Biochemist: The target is Integron Cassette Protein Hfx-Cass5 domain-containing protein, from bacteria, and the binder is a 94-residue minibinder.

Target sequence: MKKEILKKIEVLESGKLILILENKGQSYYQFVYREAAGVYWNPSLNGFISTEPKDWSYSKWFSHIVEVVNKTGIQLALSDNTEWIGLDSSDKEIILTEYSDQS

Starting binder: SPEMEENLRIFKRILELRIEDLRRRVRREPENEDAKMEARFLEGLVEGIKKGESPEVLYRAVMEYKGRVDPERMPTLYFVIDHALQFLREQIEQ

This is the structural model for those sequences.
Amino acid sequence: MKKEILKKIEVLESGKLILILENKGQSYYQFVYREAAGVYWNPSLNGFISTEPKDWSYSKWFSHIVEVVNKTGIQLALSDNTEWIGLDSSDKEIILTEYSDQS
Amino acid sequence: SPEMEENLRIFKRILELRIEDLRRRVRREPENEDAKMEARFLEGLVEGIKKGESPEVLYRAVMEYKGRVDPERMPTLYFVIDHALQFLREQIEQ
């Protein structure tokens, strides 16, 4: 399992959710894209990003991205320094409750 | 090296999941030769990794295959080949 620390969790102006890595991602993250999953790697932003927004909460999108990426053998982990941009406090609290013990 | 072994293991896993998606797409679009050839290419690459072939051996094989691929007919396959070569080169240089 390769551990990647999340630097930022950000809602972009497009409405897409991105999970930005603290360290530069590996070149092979470009292959993570799965058509049915709606998750891909953005090398310019250094993050795993959703495709088009759905009628989902951002906490649900977060869980989905983590699940898709974890299946590849890449563990996405929160840290005390993770920045949260554009998420409501309710979504943040849900995410922290579910994933806080992964640090 | 342990870092190289971990990278190859994760790369193989990513490719295996991508092959599953490609097989579903080919069932929906049986005339999509680009997707068919991508799936075959990735299956061959996964098999080479399973056999423990070195990144150098894999790189040479993929370079030879690239020379036979027409990027106008197989644009997605060609793109995928280039990214596989980039990864393999990185493992060789480590």

Where on the target does it sit?

Structural biologist: On a mostly helical patch. The structures and outcomes I describe are all computed, so they are plausible predictions that no measurement has confirmed. The binder's first helix lies across target Tyr28, Phe31, Val32 and Thr72, and forms salt bridges with target Arg34 and Glu35. Its fourth helix meets target Ser27, Tyr28, Gln30 and Phe31.

Biochemist: Call the best design so far the template, and compare each candidate with it. What does the binder mutation F11R do?

Structural biologist: It is predicted to bind far worse. Binder Phe11, in the first helix, rests against target Tyr28 and Phe31, and with arginine there the binder cannot be placed reliably. Those aromatic rings probably make poor surroundings for a charge that needs water or a counter-ion. The starting design remains the template.

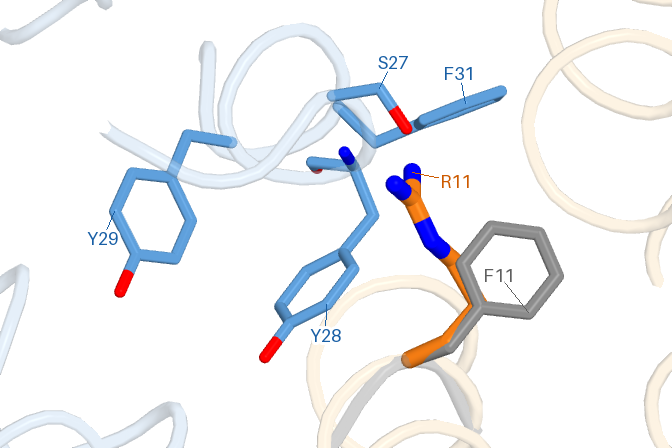
F11R laid onto the earlier design's pose, with the old side chain gray, the new one orange, and target Ser27, Tyr28, Tyr29 and Phe31 blue. The close-ups each come from a single predicted structure, whose polar contacts are dashed; some don't hold up in repeat predictions, and the text doesn't count them.

Biochemist: How about N7D+Q86E?

Structural biologist: This candidate is predicted to bind better and becomes the template. In the first helix, Asp7 keeps the asparagine's packing and hydrogen bond with target Tyr28 and adds a salt bridge to target Lys2. In the fourth, Glu86 settles against target Ser27, which glutamine only grazes. The new charge pair is an appealing explanation, but the mutations arrive together, so neither can take the credit.

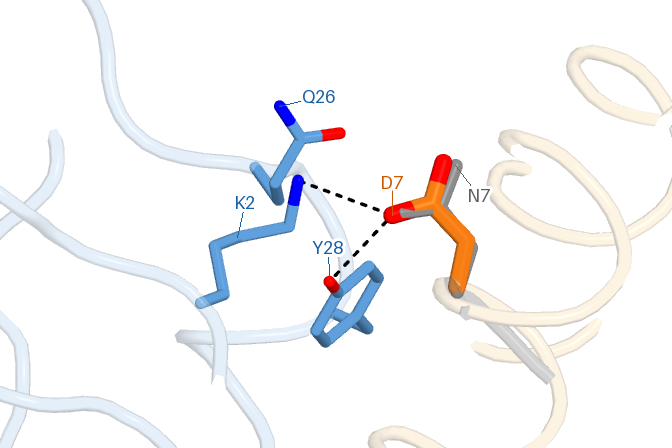
N7D beside target Lys2, Gln26 and Tyr28.

Biochemist: And H83M on top of those?

Structural biologist: It too is predicted to bind better, and it carries forward. Met83, in the fourth helix, lies against target Gln30 and Phe31 just as histidine does. With the partners unchanged, I can only infer that a flexible, nonpolar chain fits that surface more comfortably.

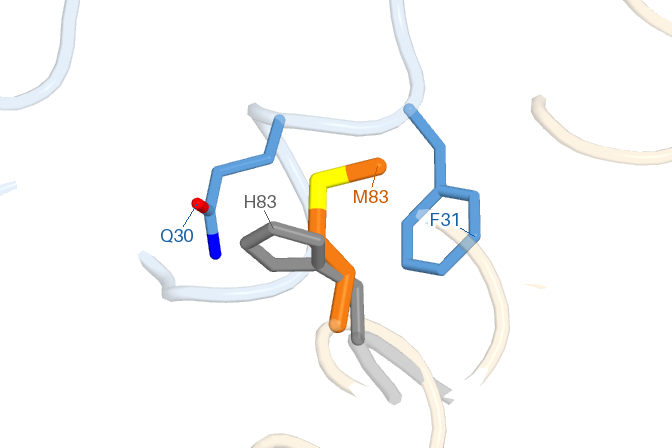
H83M with target Gln30 and Phe31.

Biochemist: What happens with F11Y?

Structural biologist: The candidate is predicted to bind far worse, although it adds only a hydroxyl. Tyr11 still touches target Tyr28 but loses Phe31. Binder Arg18, which in the current template hydrogen-bonds to the backbone of Phe31, loses that bond, and a new contact from binder Val80 to Phe31 does not compensate. Taken with the arginine result, this suggests that position 11 tolerates polar groups poorly.

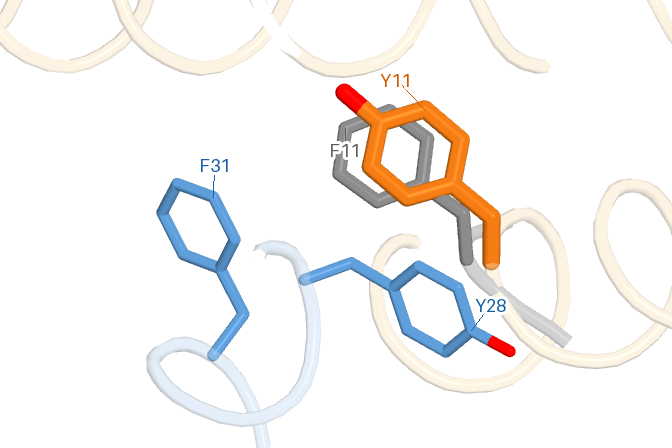
F11Y with target Tyr28 and Phe31.

Biochemist: Further along the first helix, what about R24Q?

Structural biologist: It is predicted to bind about the same, so the template keeps Arg24. That arginine sits near the like charge of target Arg34, whereas glutamine has no lasting contact. Binder Arg18 gains a hydrogen bond to the backbone of target Tyr33, but binder Arg28 loses its salt bridge to target Glu35. The gains and losses may cancel.

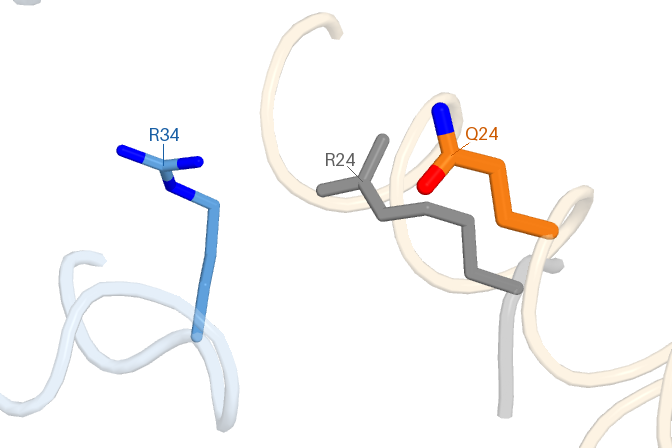
R24Q near target Arg34.

Biochemist: How does D7L fare?

Structural biologist: It is predicted to bind far worse. Leucine still leans on target Tyr28, but it can neither hydrogen-bond to it nor pair with target Lys2. Binder Arg18 also loses its backbone bond, while binder Glu6 and Val80 pick up contacts with target Met1 and Phe31, respectively. Packing alone seems insufficient at position 7.

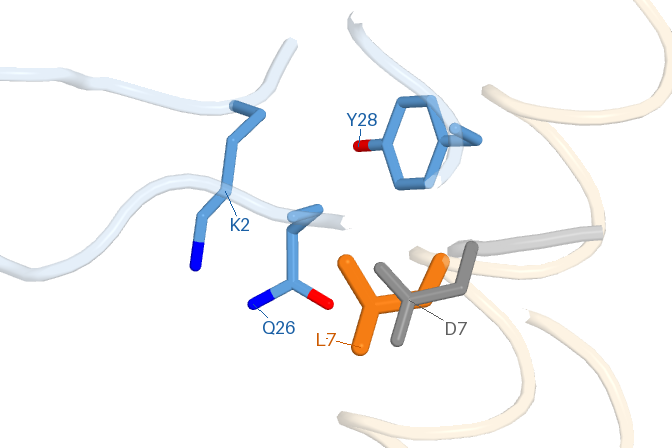
D7L with target Lys2, Gln26 and Tyr28.

Biochemist: And M83I?

Structural biologist: That candidate is also predicted to bind far worse. Isoleucine touches the same target residues, Gln30 and Phe31, so its own contacts don't explain the drop. Nearby, binder Val80 gains contact with Phe31 and binder Arg18 loses its bond there. Perhaps a chain that branches close to the backbone fits less well than methionine or histidine.

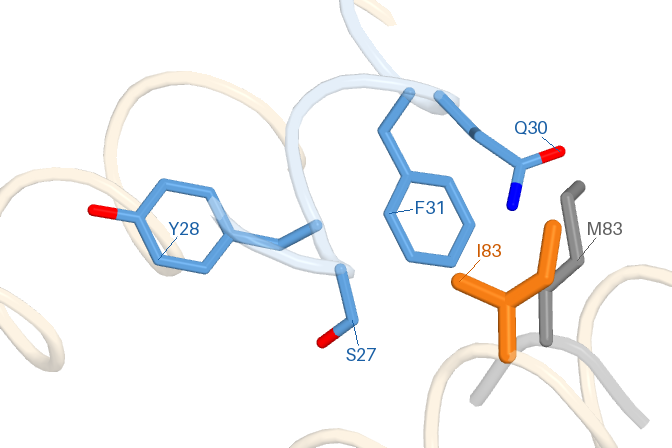
M83I among target Ser27, Tyr28, Gln30 and Phe31.

Biochemist: One turn along the fourth helix, what does F87L do?

Structural biologist: With leucine, the binder is predicted to bind far worse. Both side chains rest on target Tyr28, but binder Glu86 loses its packing against target Ser27, and the Arg18 backbone bond goes again. Leucine may seat the helix slightly differently while offering no new interaction in return.

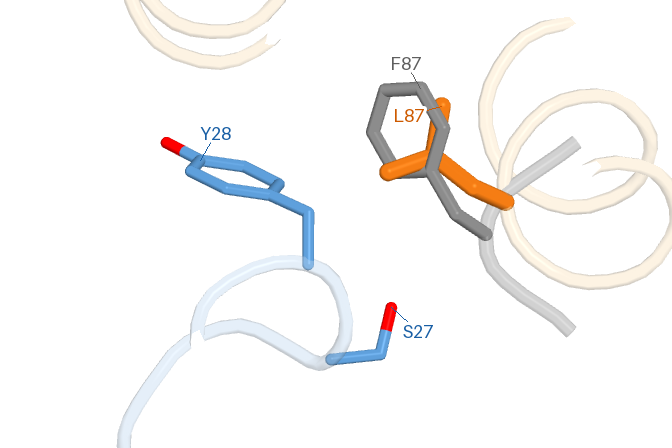
F87L beside target Ser27 and Tyr28.

Biochemist: What about D21I?

Structural biologist: It is predicted to bind far worse. Asp21, in the first helix, lies against target Arg34, forms a salt bridge with it and hydrogen-bonds to the backbone of target Glu35. Isoleucine merely brushes target Ala36. The binder shifts, and its Arg28 loses the salt bridge to Glu35, so the carboxylate probably holds this end of the helix in register.

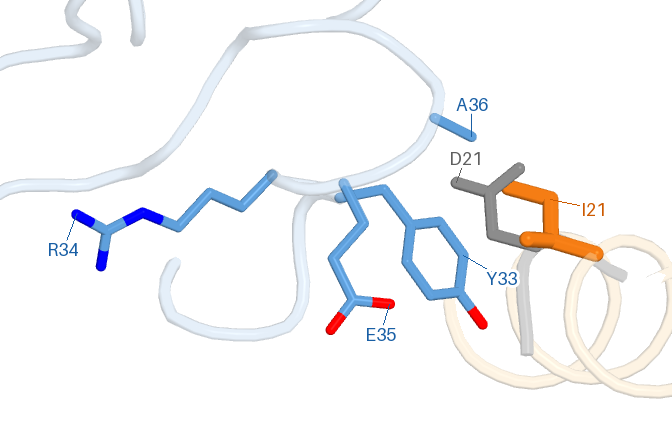
D21I with target Tyr33, Arg34, Glu35 and Ala36.

Biochemist: How does R18P+E86Q compare?

Structural biologist: The pair is predicted to bind far worse, and no dependable arrangement of the complex emerges. In the template, Arg18 lies against target Phe31 and bonds to its backbone, while Glu86 touches target Ser27 and hydrogen-bonds to target Gln30. I suspect the proline, which lacks a backbone amide hydrogen and tends to disrupt helices, but this candidate doesn't separate the mutations.

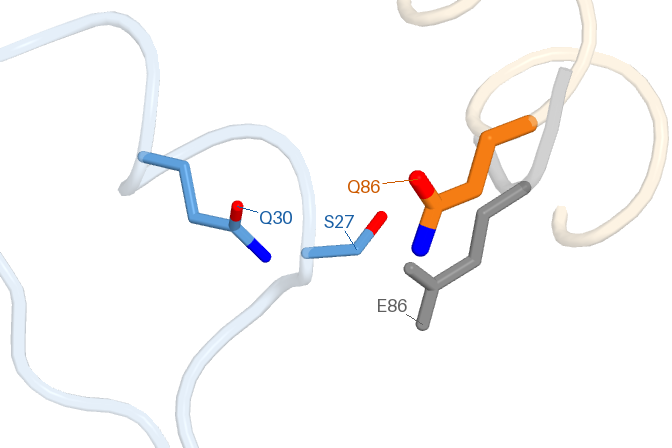
E86Q with target Ser27 and Gln30.

Biochemist: And E86V alone?

Structural biologist: It is predicted to bind about as well as the template, which keeps Glu86. Valine gives up the hydrogen bond to target Gln30 and hardly reaches Ser27, while binder Phe79 and Val80 come against target Gln30 and Phe31, respectively. Either the glutamate's contacts matter little or the new packing makes up for them.

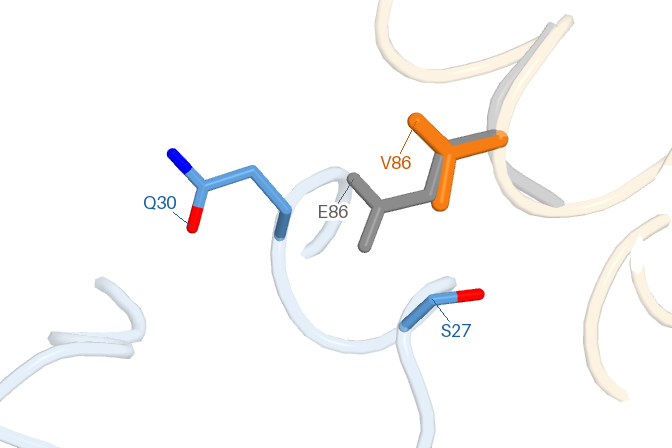
E86V with target Ser27 and Gln30.

Biochemist: What comes of L17Y+A84S?

Structural biologist: Predicted binding is essentially unchanged, and neither mutation is kept. Tyr17, in the first helix, retains leucine's contacts with target Lys71 and Thr72 and also reaches Arg34, while binder Ile10 adds target Gly73. Position 84, in the fourth helix, only skims target Phe31 as either alanine or serine. Extra contacts need not improve a design.

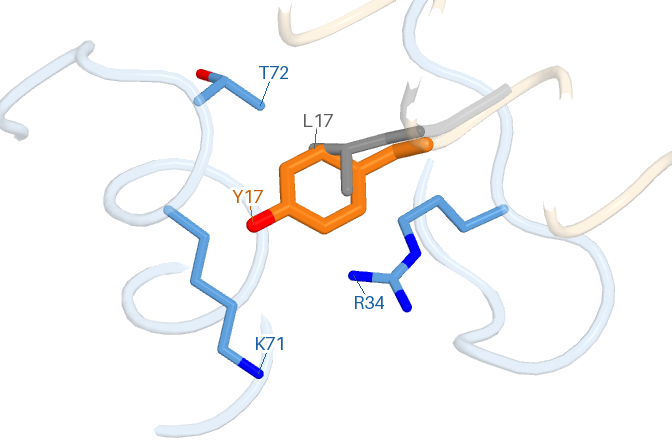
L17Y among target Arg34, Lys71 and Thr72.

Biochemist: What does E90Q do?

Structural biologist: It is predicted to bind far worse. Position 90, near the end of the fourth helix, hydrogen-bonds to target Ser27 with either side chain, so the local contacts don't account for it. Binder Arg18 does lose its bond to target Phe31. The negative charge may matter, perhaps because a carboxylate accepts hydrogen bonds more strongly than an amide.

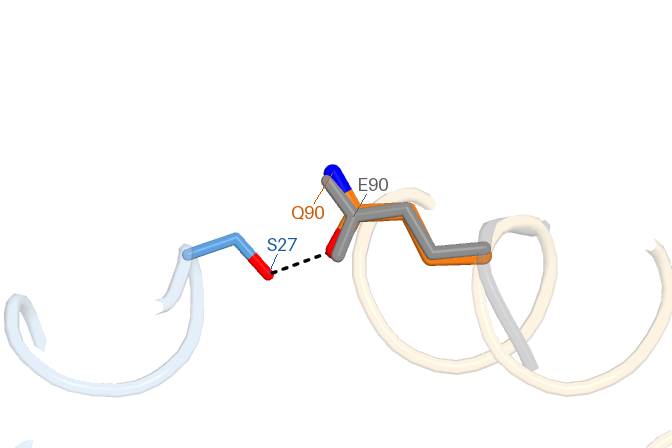
E90Q beside target Ser27.

Biochemist: And D7A+E90L?

Structural biologist: This candidate is predicted to bind far worse and has no trustworthy placement on the target. Alanine cannot make Asp7's polar links to target Lys2 and Tyr28, and leucine cannot make Glu90's bond to target Ser27. Both positions are sensitive to single mutations, so either or both could be responsible.

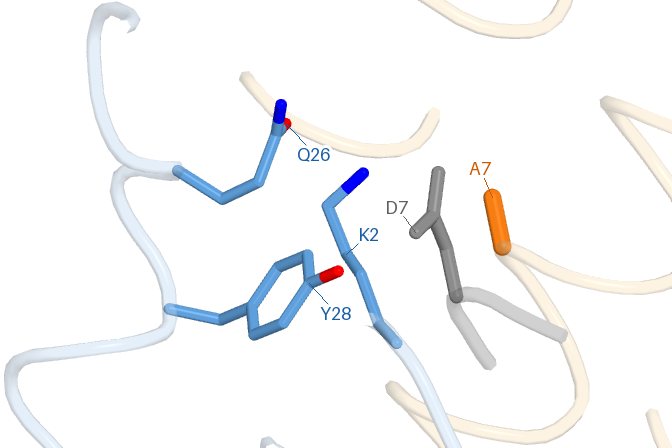
D7A with target Lys2, Gln26 and Tyr28.

Biochemist: How about I10A?

Structural biologist: The alanine version is predicted to bind far worse. Ile10 reaches from the first helix to target Lys2, Tyr28 and Ile74, whereas alanine touches only Tyr28. Binder Asp7 and Arg18 also lose their hydrogen bonds to target Tyr28 and Phe31. The isoleucine's bulk probably fills this space and steadies the polar contacts along the helix.

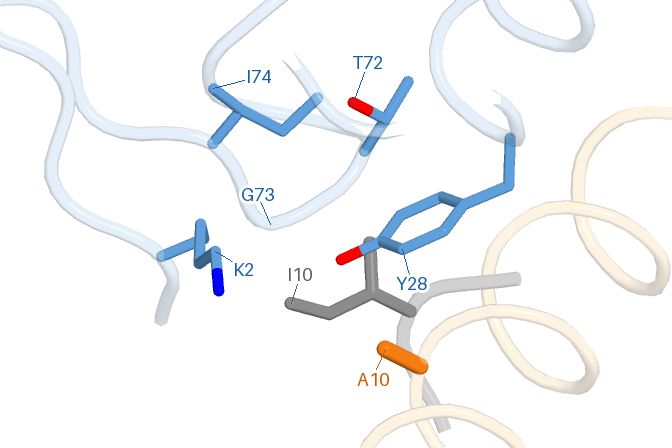
I10A among target Lys2, Tyr28, Thr72, Gly73 and Ile74.

Biochemist: What happens with F87S?

Structural biologist: It is predicted to bind better and becomes the template. Serine keeps contact with target Tyr28, adds Ser27 and hydrogen-bonds to the Tyr28 backbone. Binder Glu90 now nestles against target Gln26 and Ser27 and bonds to the Ser27 backbone. A small hydroxyl-bearing side chain may let the helix approach more closely. That would fit the leucine result too, since leucine gives up the ring but stays bulky and offers no hydrogen bond.

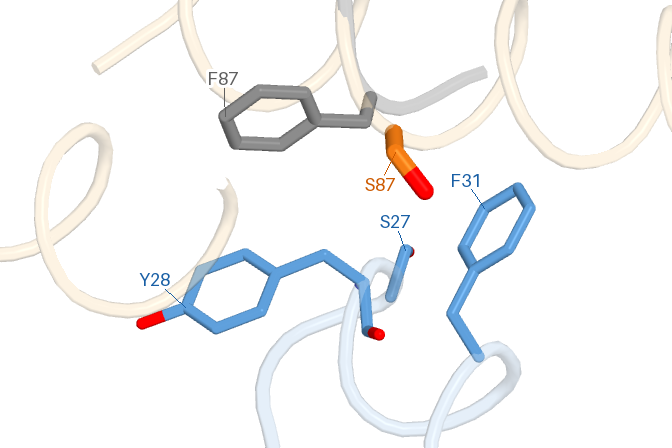
F87S with target Ser27, Tyr28 and Phe31.

Biochemist: And D7E+R18D?

Structural biologist: That pair is predicted to bind worse, so the template stands. Glu7 preserves the aspartate's interactions with target Lys2 and Tyr28 and also touches Gln26. Asp18 loses the arginine's packing and backbone bond at target Phe31, making only glancing contact with Phe31, Tyr33 and Arg34. Losing Arg18 looks the likelier cause, though neither mutation appears alone.

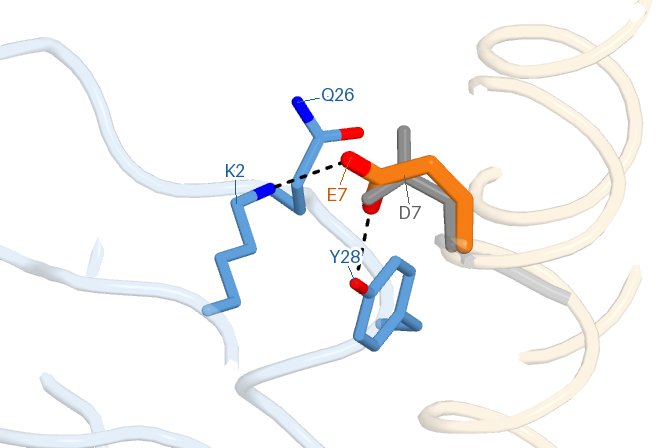
D7E with target Lys2, Gln26 and Tyr28.

Biochemist: Which design is best overall?

Structural biologist: The one carrying N7D+H83M+Q86E+F87S, which is predicted to bind far better than the start, with a confidently modelled interface.

Its sequence: SPEMEEDLRIFKRILELRIEDLRRRVRREPENEDAKMEARFLEGLVEGIKKGESPEVLYRAVMEYKGRVDPERMPTLYFVIDMALESLREQIEQ

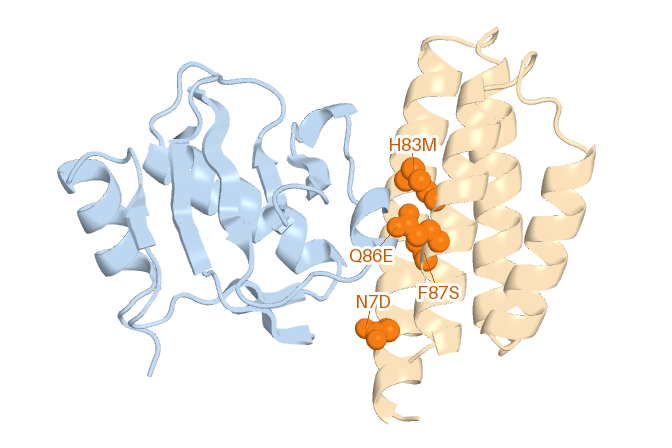
The whole final complex, with the target pale blue, the binder pale orange and the side chains that differ from the start as orange spheres.

Biochemist: So what does this target want from a binder?

Structural biologist: The predictions favor a nonpolar core over target Tyr28 and Phe31, with a bulky Ile10, a plain aromatic Phe11 and a flexible Met83 on the binder. Its Ile14 and Leu15 also sit there, though no candidate varies them.

Around that core, they favor matched polar side chains: Asp7 for target Lys2 and Tyr28, Asp21 for target Arg34 and the Glu35 backbone, Glu90 for target Ser27, and a small Ser87 for the backbone of target Tyr28. Binder Arg18 looks worth keeping, since its bond to target Phe31 vanishes in many poorer candidates, but that evidence is indirect. Binder positions 17, 24, 84 and 86 show some tolerance for change.

The predictions argue against polar groups at binder position 11, nonpolar replacements at 7 or 21, shrinking 10, isoleucine at 83, leucine at 87, removing the charge at 90 and, probably, proline within the first helix.